# Minibinder substitutions against a WG repeat-containing protein

The target was a WG repeat-containing protein from Enterobacteriaceae, or possibly one domain of it.

Target sequence: MEMGLRILTGALLMAAFTAHSAPTPPFSCAYWDKKTDNVETLANCATLQEGKLLFLPELFEKSQAVDGMSWVGLYDYTRQAGLPDADYYVRAPDRYLPVVHFDNGPDWFVEGLVRARQNGKVGYWDDSFRNHIAPQFDYAWQFQEGKALVCNGCKPQREGEHMALGGGEWFYINKNGQRVSEIRSGPF

Starting binder sequence: MIRFLRLDDFFLSGEEAKKLREVIREARRIIRENNITDPEEKFKVFLREFWKNGFRPSFPFIFDLVDD

In silico complex, binder last:
Amino acid sequence: MEMGLRILTGALLMAAFTAHSAPTPPFSCAYWDKKTDNVETLANCATLQEGKLLFLPELFEKSQAVDGMSWVGLYDYTRQAGLPDADYYVRAPDRYLPVVHFDNGPDWFVEGLVRARQNGKVGYWDDSFRNHIAPQFDYAWQFQEGKALVCNGCKPQREGEHMALGGGEWFYINKNGQRVSEIRSGPF
Amino acid sequence: MIRFLRLDDFFLSGEEAKKLREVIREARRIIRENNITDPEEKFKVFLREFWKNGFRPSFPFIFDLVDD
Repeated sequence: MEMGLRILTGALLMAAFTAHSAPTPPFSCAYWDKKTDNVETLANCATLQEGKLLFLPELFEKSQAVDGMSWVGLYDYTRQAGLPDADYYVRAPDRYLPVVHFDNGPDWFVEGLVRARQNGKVGYWDDSFRNHIAPQFDYAWQFQEGKALVCNGCKPQREGEHMALGGGEWFYINKNGQRVSEIRSGPF
Repeated sequence: MIRFLRLDDFFLSGEEAKKLREVIREARRIIRENNITDPEEKFKVFLREFWKNGFRPSFPFIFDLVDD
């Protein structure tokens, strides 16, 4: 890290701009403040180093937590950092899980599992942020009675005033990610 | 029943959609009447009005409103 700095200055001016002093992305956080009991914002609430976020200790001190877990809405209003704005669950001091935004907020834990999209695929994580079902589905629903509907190759299409998923292969999985139904060419 | 297009969007009934529009209108009134010009301050007004009324829209949704 430090050693590359001086070697890169000459023909390496463009590398020095990217490697030596790349600015910390200007992240802001929305969080549920325990003193005001309302949503508040905190500027410069996180750093990004080698693909890993680190949220400031002040964020955890101010945030309401349930069983040691808090919600954070991470955003970059300047849109310069290149990260998608996302809902995160966080556990102090350095644990986090980006989750899908579902319905009216971050996805929530149902039967102990929450959905996240990684590399364009959906999987399921537990409340200790351990992956339980690897991201592998194009779309996936919340568990109900030990089963979840998933689909691969399904695509958005216009259906009246709404968008719906059509095509592809649809099936149910159990909580170990194993198929437990027939495969259909559309939703059940 | 029509499934959601994206897992991170919300599904609204006609009554919820009406309420959402009223919240947006109120946020815009606050912005206008207080001469708020800074885009991040506008974002905060929308955020607080949504949360106050039980809405948790995605941040891209709010950014689109600020850019209007």

Every structure and every gain, loss or tie described here was computed, not measured.

## 1. P57S

Binder loop residue P57 only grazed target H101 and N104. With serine there, predicted affinity fell sharply, and the mutant could not be placed reliably on the target. The proline may have shaped the loop so that its neighbors, R56 and S58, could make their backbone hydrogen bonds. The starting design remained the reference, the best design so far.

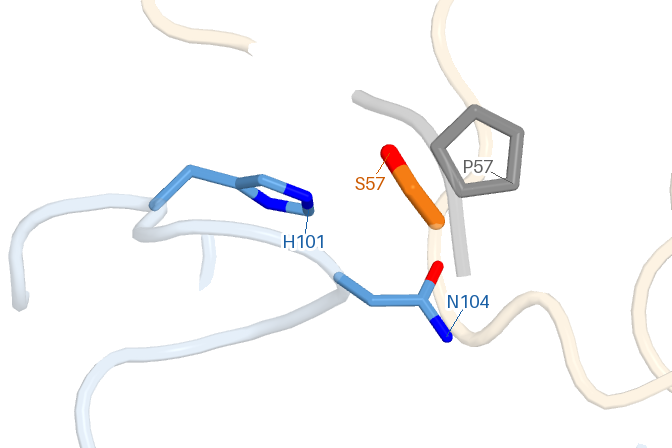
P57S overlaid on the earlier pose near target H101 and N104, with the old side chain gray, the new one orange and target residues blue. In every panel, a dashed line is a polar contact in that particular model; the description keeps to bonds found in a majority of the models.

## 2. L7I, W51T, F55M, D67A

L7 lay against target V100 and made a backbone hydrogen bond with F102, while W51 covered target W32, V39 and W71. F55 brushed target N104, and D67 formed a salt bridge with target R79. The calculation strongly disfavored the mutant and gave no dependable pose. Replacing a broad aromatic ring with small threonine was a plausible cause, though any of the substitutions could have contributed.

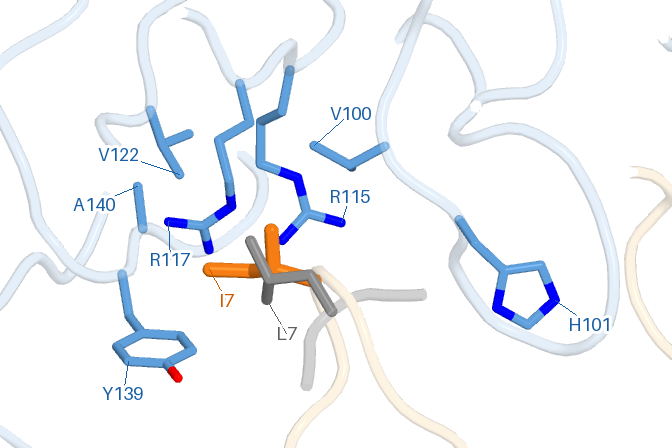
L7I among target residues including V100, H101, R117 and Y139.

## 3. D9E

The backbone of loop residue D9 was hydrogen-bonded to that of target D103. The mutant was a better predicted binder and became the reference. E9 made only faint contact with D103, but binder L5 gained contact with target W141, and binder L7 with target Y139. The benefit may have come from the loop settling its leucines against these aromatic rings.

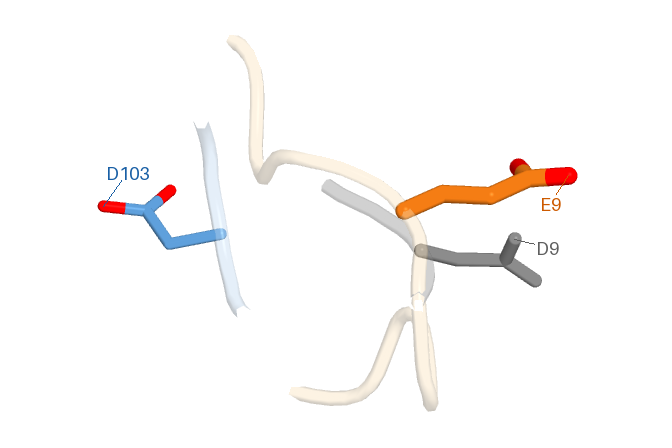
D9E beside target D103.

## 4. R48K, W51Y, F59V, F63M

In helix 2, R48 paired with target E40, and W51 rested on target W32, V39 and W71. In helix 3, F59 contacted target G73, L74, Y75 and A86, and F63 met target Y75, Y77 and R79. Predicted affinity rose, and all four substitutions entered the reference.

K48 kept the salt bridge and added a hydrogen bond to the backbone of target V39, while Y51 still covered W32 and V39. V59 made a backbone hydrogen bond to target D87, and M63 extended its contacts to target D85. Binder L47 also reached target A30. Slimmer side chains may have let the helices seat more closely, but no single substitution could be credited.

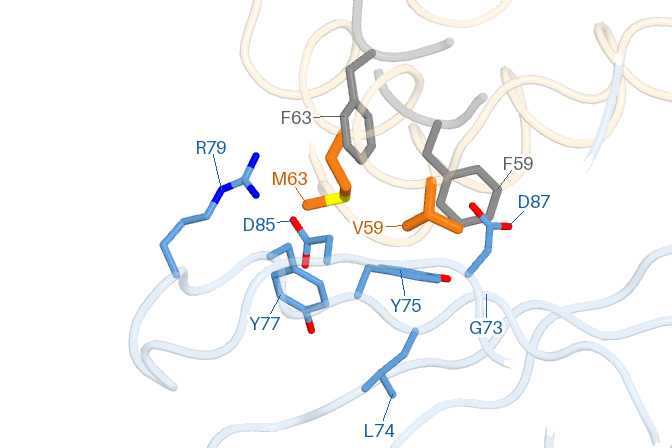
F59V and F63M near target G73, Y75, Y77, R79, D85 and D87.

## 5. R6D, R56D

R6 had no consistent target contact. R56 lay along target N104 and made backbone hydrogen bonds to it and to H101. This pair came out far behind in the prediction. D56 preserved those bonds, but the binder shifted, and its K48 lost both links to target V39 and E40. Turning two positive charges negative may have been costly near the target's acidic D103.

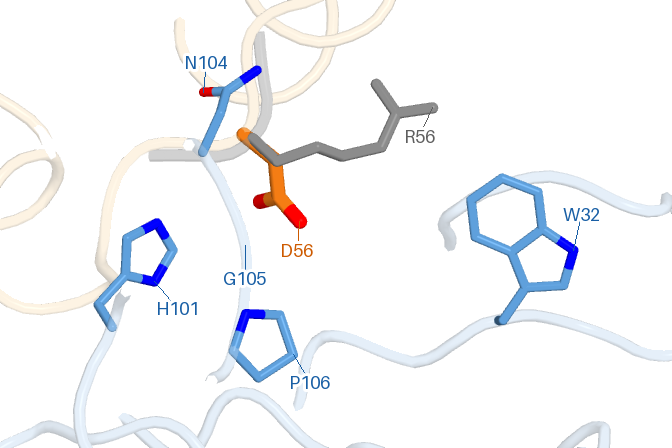
R56D near target W32, H101, N104, G105 and P106.

## 6. F43R

F43, in helix 2, rested against target Y75. Predicted affinity was much lower with arginine. R43 still touched Y75 and formed hydrogen bonds to target S28, T41 and Y77, while binder K48 lost its bond to the target V39 backbone. The new bonds probably could not repay the cost of putting a charged group in place of a nonpolar ring.

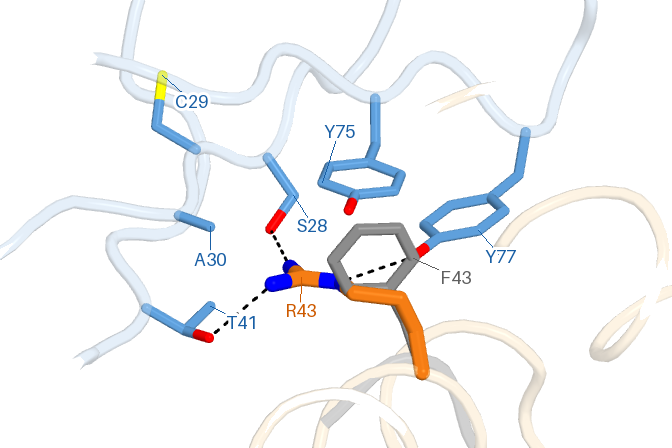
F43R among target S28, A30, T41, Y75 and Y77.

## 7. E16R

E16, in helix 1, had no lasting contact with the target. Reversing its charge left predicted affinity essentially unchanged, and the reference stood. R16 only skimmed target N104, so the position was probably too peripheral to matter.

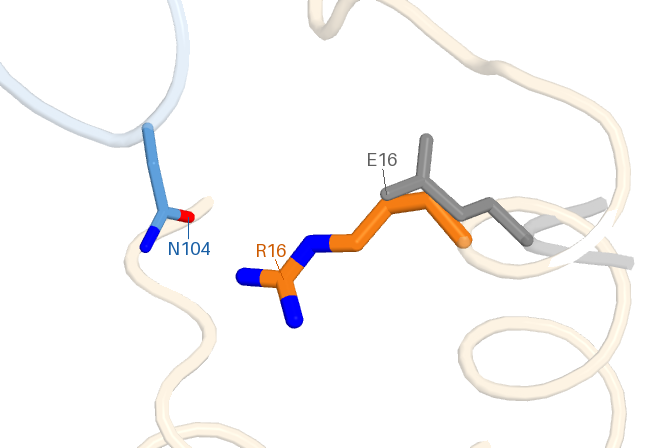
E16R and target N104.

## 8. D8E, D67L

Loop residue D8 formed a salt bridge with target R117, and D67 in helix 3 formed one with target R79. The calculation favored the double mutant, which became the reference.

Both salt bridges gave way to packing, E8 against target H101 and L67 against target R79. Binder L5 gained contact with target Y139, and binder F11 with target M163. Leucine can lie along the hydrocarbon part of an arginine, which may have helped, though neither substitution was tested alone.

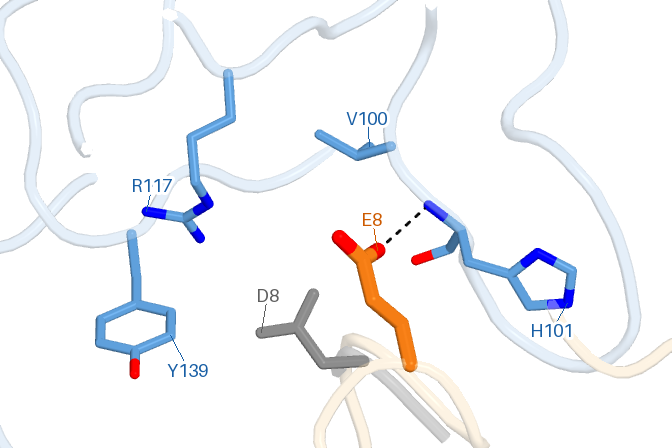
D8E near target V100, H101, R117 and Y139.

## 9. F11N, N35G

F11 leaned on target M163, while loop residue N35 made no regular target contact. The mutant came out level in the prediction and was not kept. N11 just reached target D103, and G35 stayed off the interface. Binder E8 gained a salt bridge with target R117 as binder R6 lost one with D103. The contact with M163 appeared dispensable.

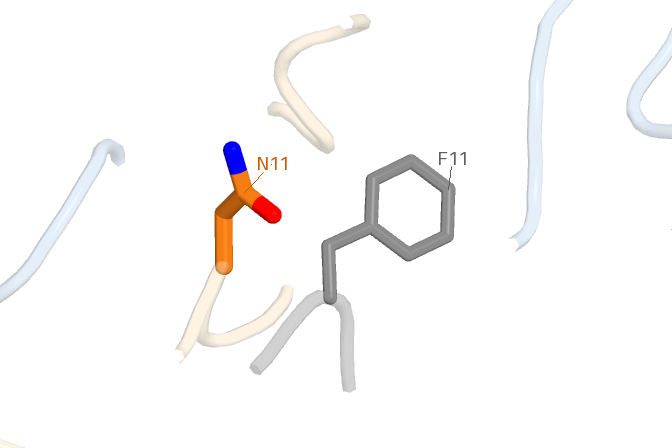
F11N, with the old binder overlaid on the new pose and no target residue near enough to draw.

## 10. L7Q, K48R, S58L, L67I

L7 lightly touched target H101, and S58 lay against that histidine and hydrogen-bonded to it through the backbone. K48 engaged target V39 and E40, and L67 lay along target R79. The mutant was a much poorer predicted binder, with no trustworthy pose. Leucine at 58 may have crowded H101, but the effects could not be separated. Arginine at 48 had been compatible with the starting pose.

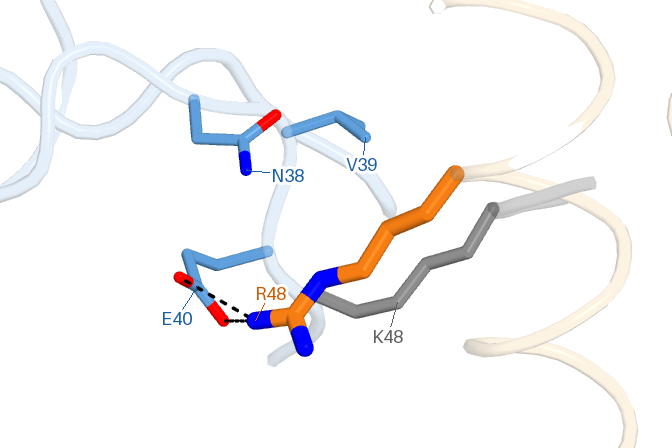
K48R beside target N38, V39 and E40.

## 11. R6Y, E8D

R6 made a salt bridge with target D103 and a hydrogen bond to its backbone, and E8 rested on target H101. Predicted affinity hardly moved, so the reference was retained. Y6 found no stable partner, while D8 stayed against H101 and hydrogen-bonded to its backbone. Either the links to D103 were worth little, or the new bond made up for them.

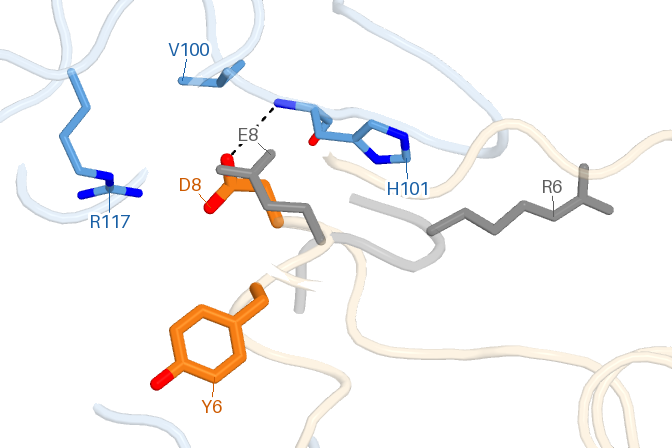
R6Y and E8D near target V100, H101 and R117, with the old binder overlaid on the new pose.

## 12. I2K, L47F, V59F, P60N

I2 touched target P187, and L47 sat on target A30 and V39. V59 fitted against target G73, Y75, A86 and D87, with a backbone hydrogen bond to D87, and P60 met target D85 and A86. Predicted affinity fell steeply.

F47 traded target A30 for W71, and F59 spread toward both while losing the bond to D87. K2 and N60 made little or no contact, and binder K48 and Y51 lost their hold on target V39. Two added rings may have overfilled the center of the interface, although neither was isolated.

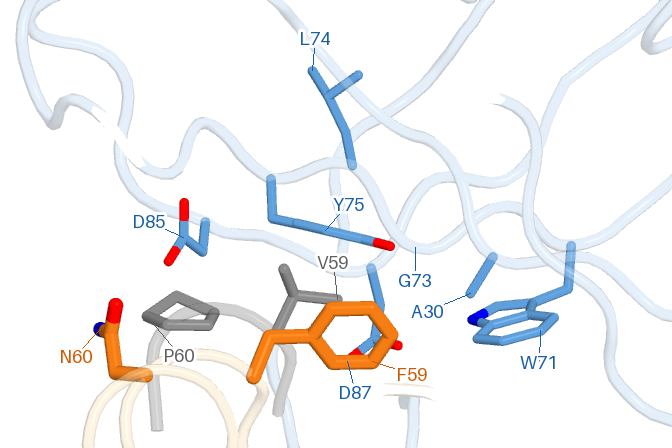
V59F and P60N near target A30, W71, G73, Y75, D85 and D87.

## 13. Y51L

Y51, in helix 2, covered target W32 and V39. With leucine, the design came out behind in the prediction. L51 reached the same residues, but the pose moved, binder L47 left target A30, and binder K48 lost its salt bridge with target E40. A flat aromatic ring probably supported the helix on this patch better than a branched aliphatic group.

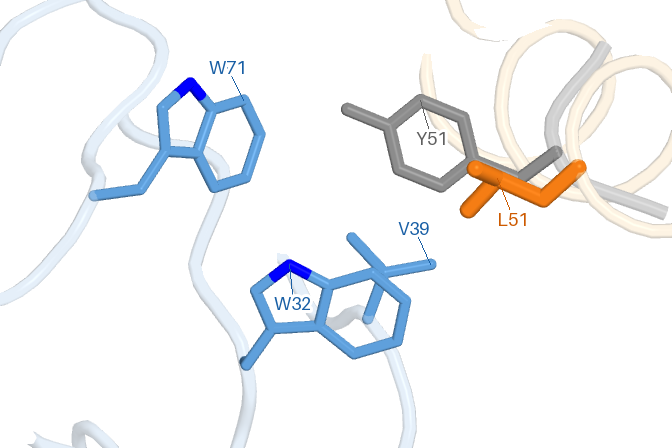
Y51L near target W32, V39 and W71.

## 14. E16R

E16 had no steady partner on the target in the current reference either. The calculation again neither favored nor disfavored arginine, and it was not adopted. R16 grazed target N104, the pose shifted, and binder R6 lost its salt bridge with target D103, further suggesting that this pairing was optional.

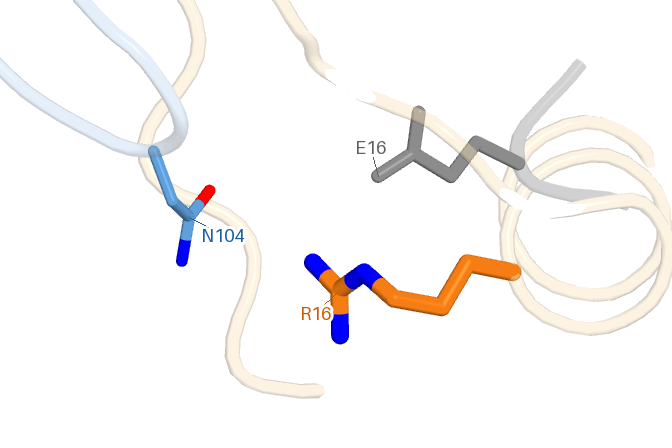
E16R beside target N104.

## 15. I2L, E9D

I2 contacted target P187, whereas E9 had no persistent target contact. Predicted affinity was about the same, and the reference stayed. Neither L2 nor D9 engaged the target consistently. The contacts did not explain why restoring aspartate now cost nothing apparent, when D9E had helped earlier.

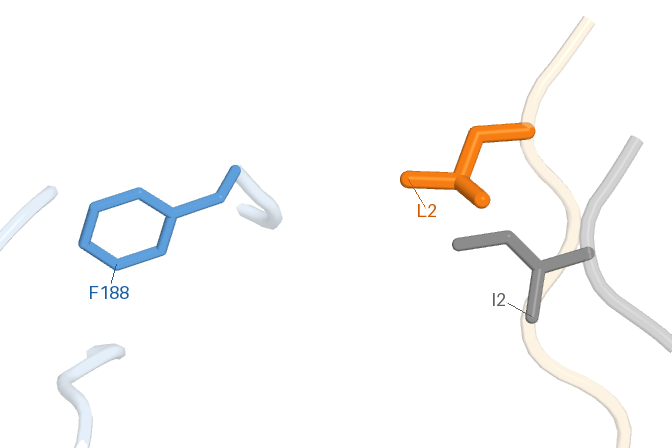
I2L near target F188, with the old binder overlaid on the new pose.

## 16. E8D, F11L, F43S, F55H

E8 lay on target H101, F11 on target M163 and F43 on target Y75, while F55 brushed target N104. The mutant was a poorer predicted binder. D8 and L11 had no regular contacts, and H55 remained marginal. S43 hydrogen-bonded to target Y77 but left Y75, as did binder E40. Since changes at 8 and 11 had been tolerated before, losing the ring at 43 was the likeliest cause, though an unproven one.

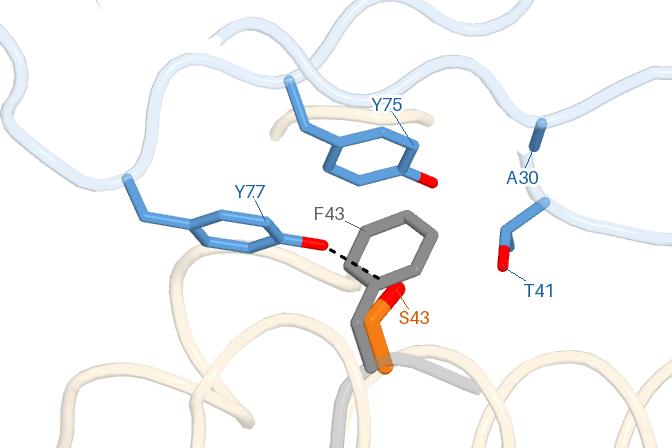
F43S among target A30, T41, Y75 and Y77.

## 17. Y51I, V59Y, P60R, D64W

Y51 covered target W32 and V39, V59 sat against target G73, Y75, A86 and D87, and P60 touched target D85 and A86. D64 formed a salt bridge with target R79. Predicted affinity was far lower, and no reliable complex emerged. The mutant combined loss of the ring at 51 with added bulk along helix 3, and either could have disrupted the fit.

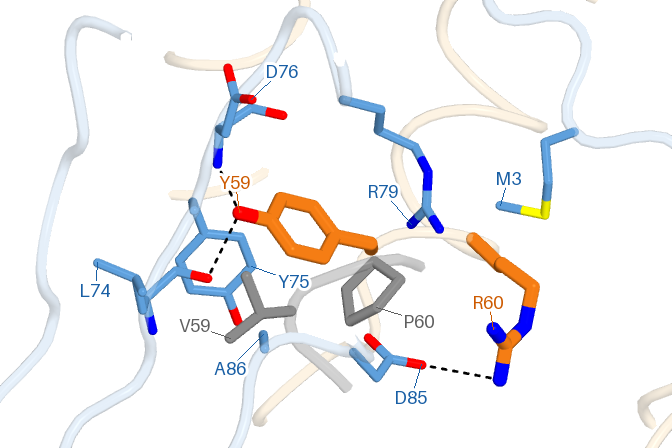
V59Y and P60R near target L74, Y75, R79, D85 and A86.

## The final design and what the target wanted

Mutant 8 was the best overall, carrying D8E, D9E, R48K, W51Y, F59V, F63M and D67L. Its predicted affinity was much higher than that of the starting design, and its interface was modelled with confidence.

Final binder sequence: MIRFLRLEEFFLSGEEAKKLREVIREARRIIRENNITDPEEKFKVFLKEFYKNGFRPSVPFIMDLVLD

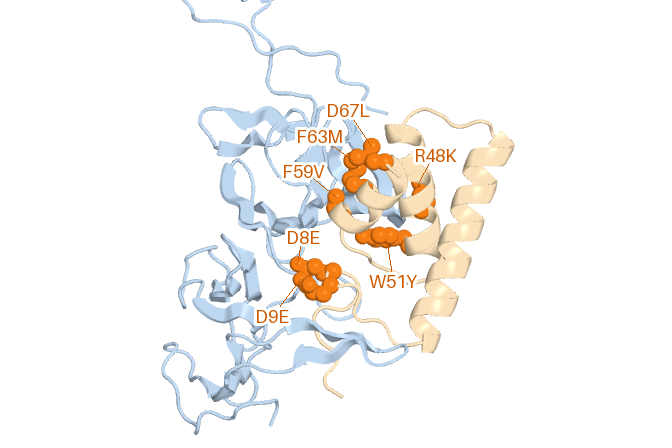
The final complex, with the target pale blue, the binder pale orange and side chains that differ from the start as orange spheres.

On helix 2, the predictions favored phenylalanine at 43 against target Y75 and an aromatic ring at 51 over target W32 and V39. Between them, L47 covered target A30 and V39, and K48 linked the V39 backbone to target E40. On helix 3, they favored compact V59 and P60 near target A86, flexible M63 against target Y75 and Y77, and L67 along target R79, although these positions were only changed in combinations.

The binder loop from 54 to 58 held target H101 and N104 through backbone hydrogen bonds and appeared to need proline at 57. Binder positions 2, 11, 16 and 35 tolerated change, and the salt bridge from position 6 seemed optional.

The predictions argued against polar or charged side chains at 43, nonaromatic ones at 51 and removal of P57. With less certainty, they also disfavored added bulk at 47, 59 and 60, and aspartates at 6 and 56 together.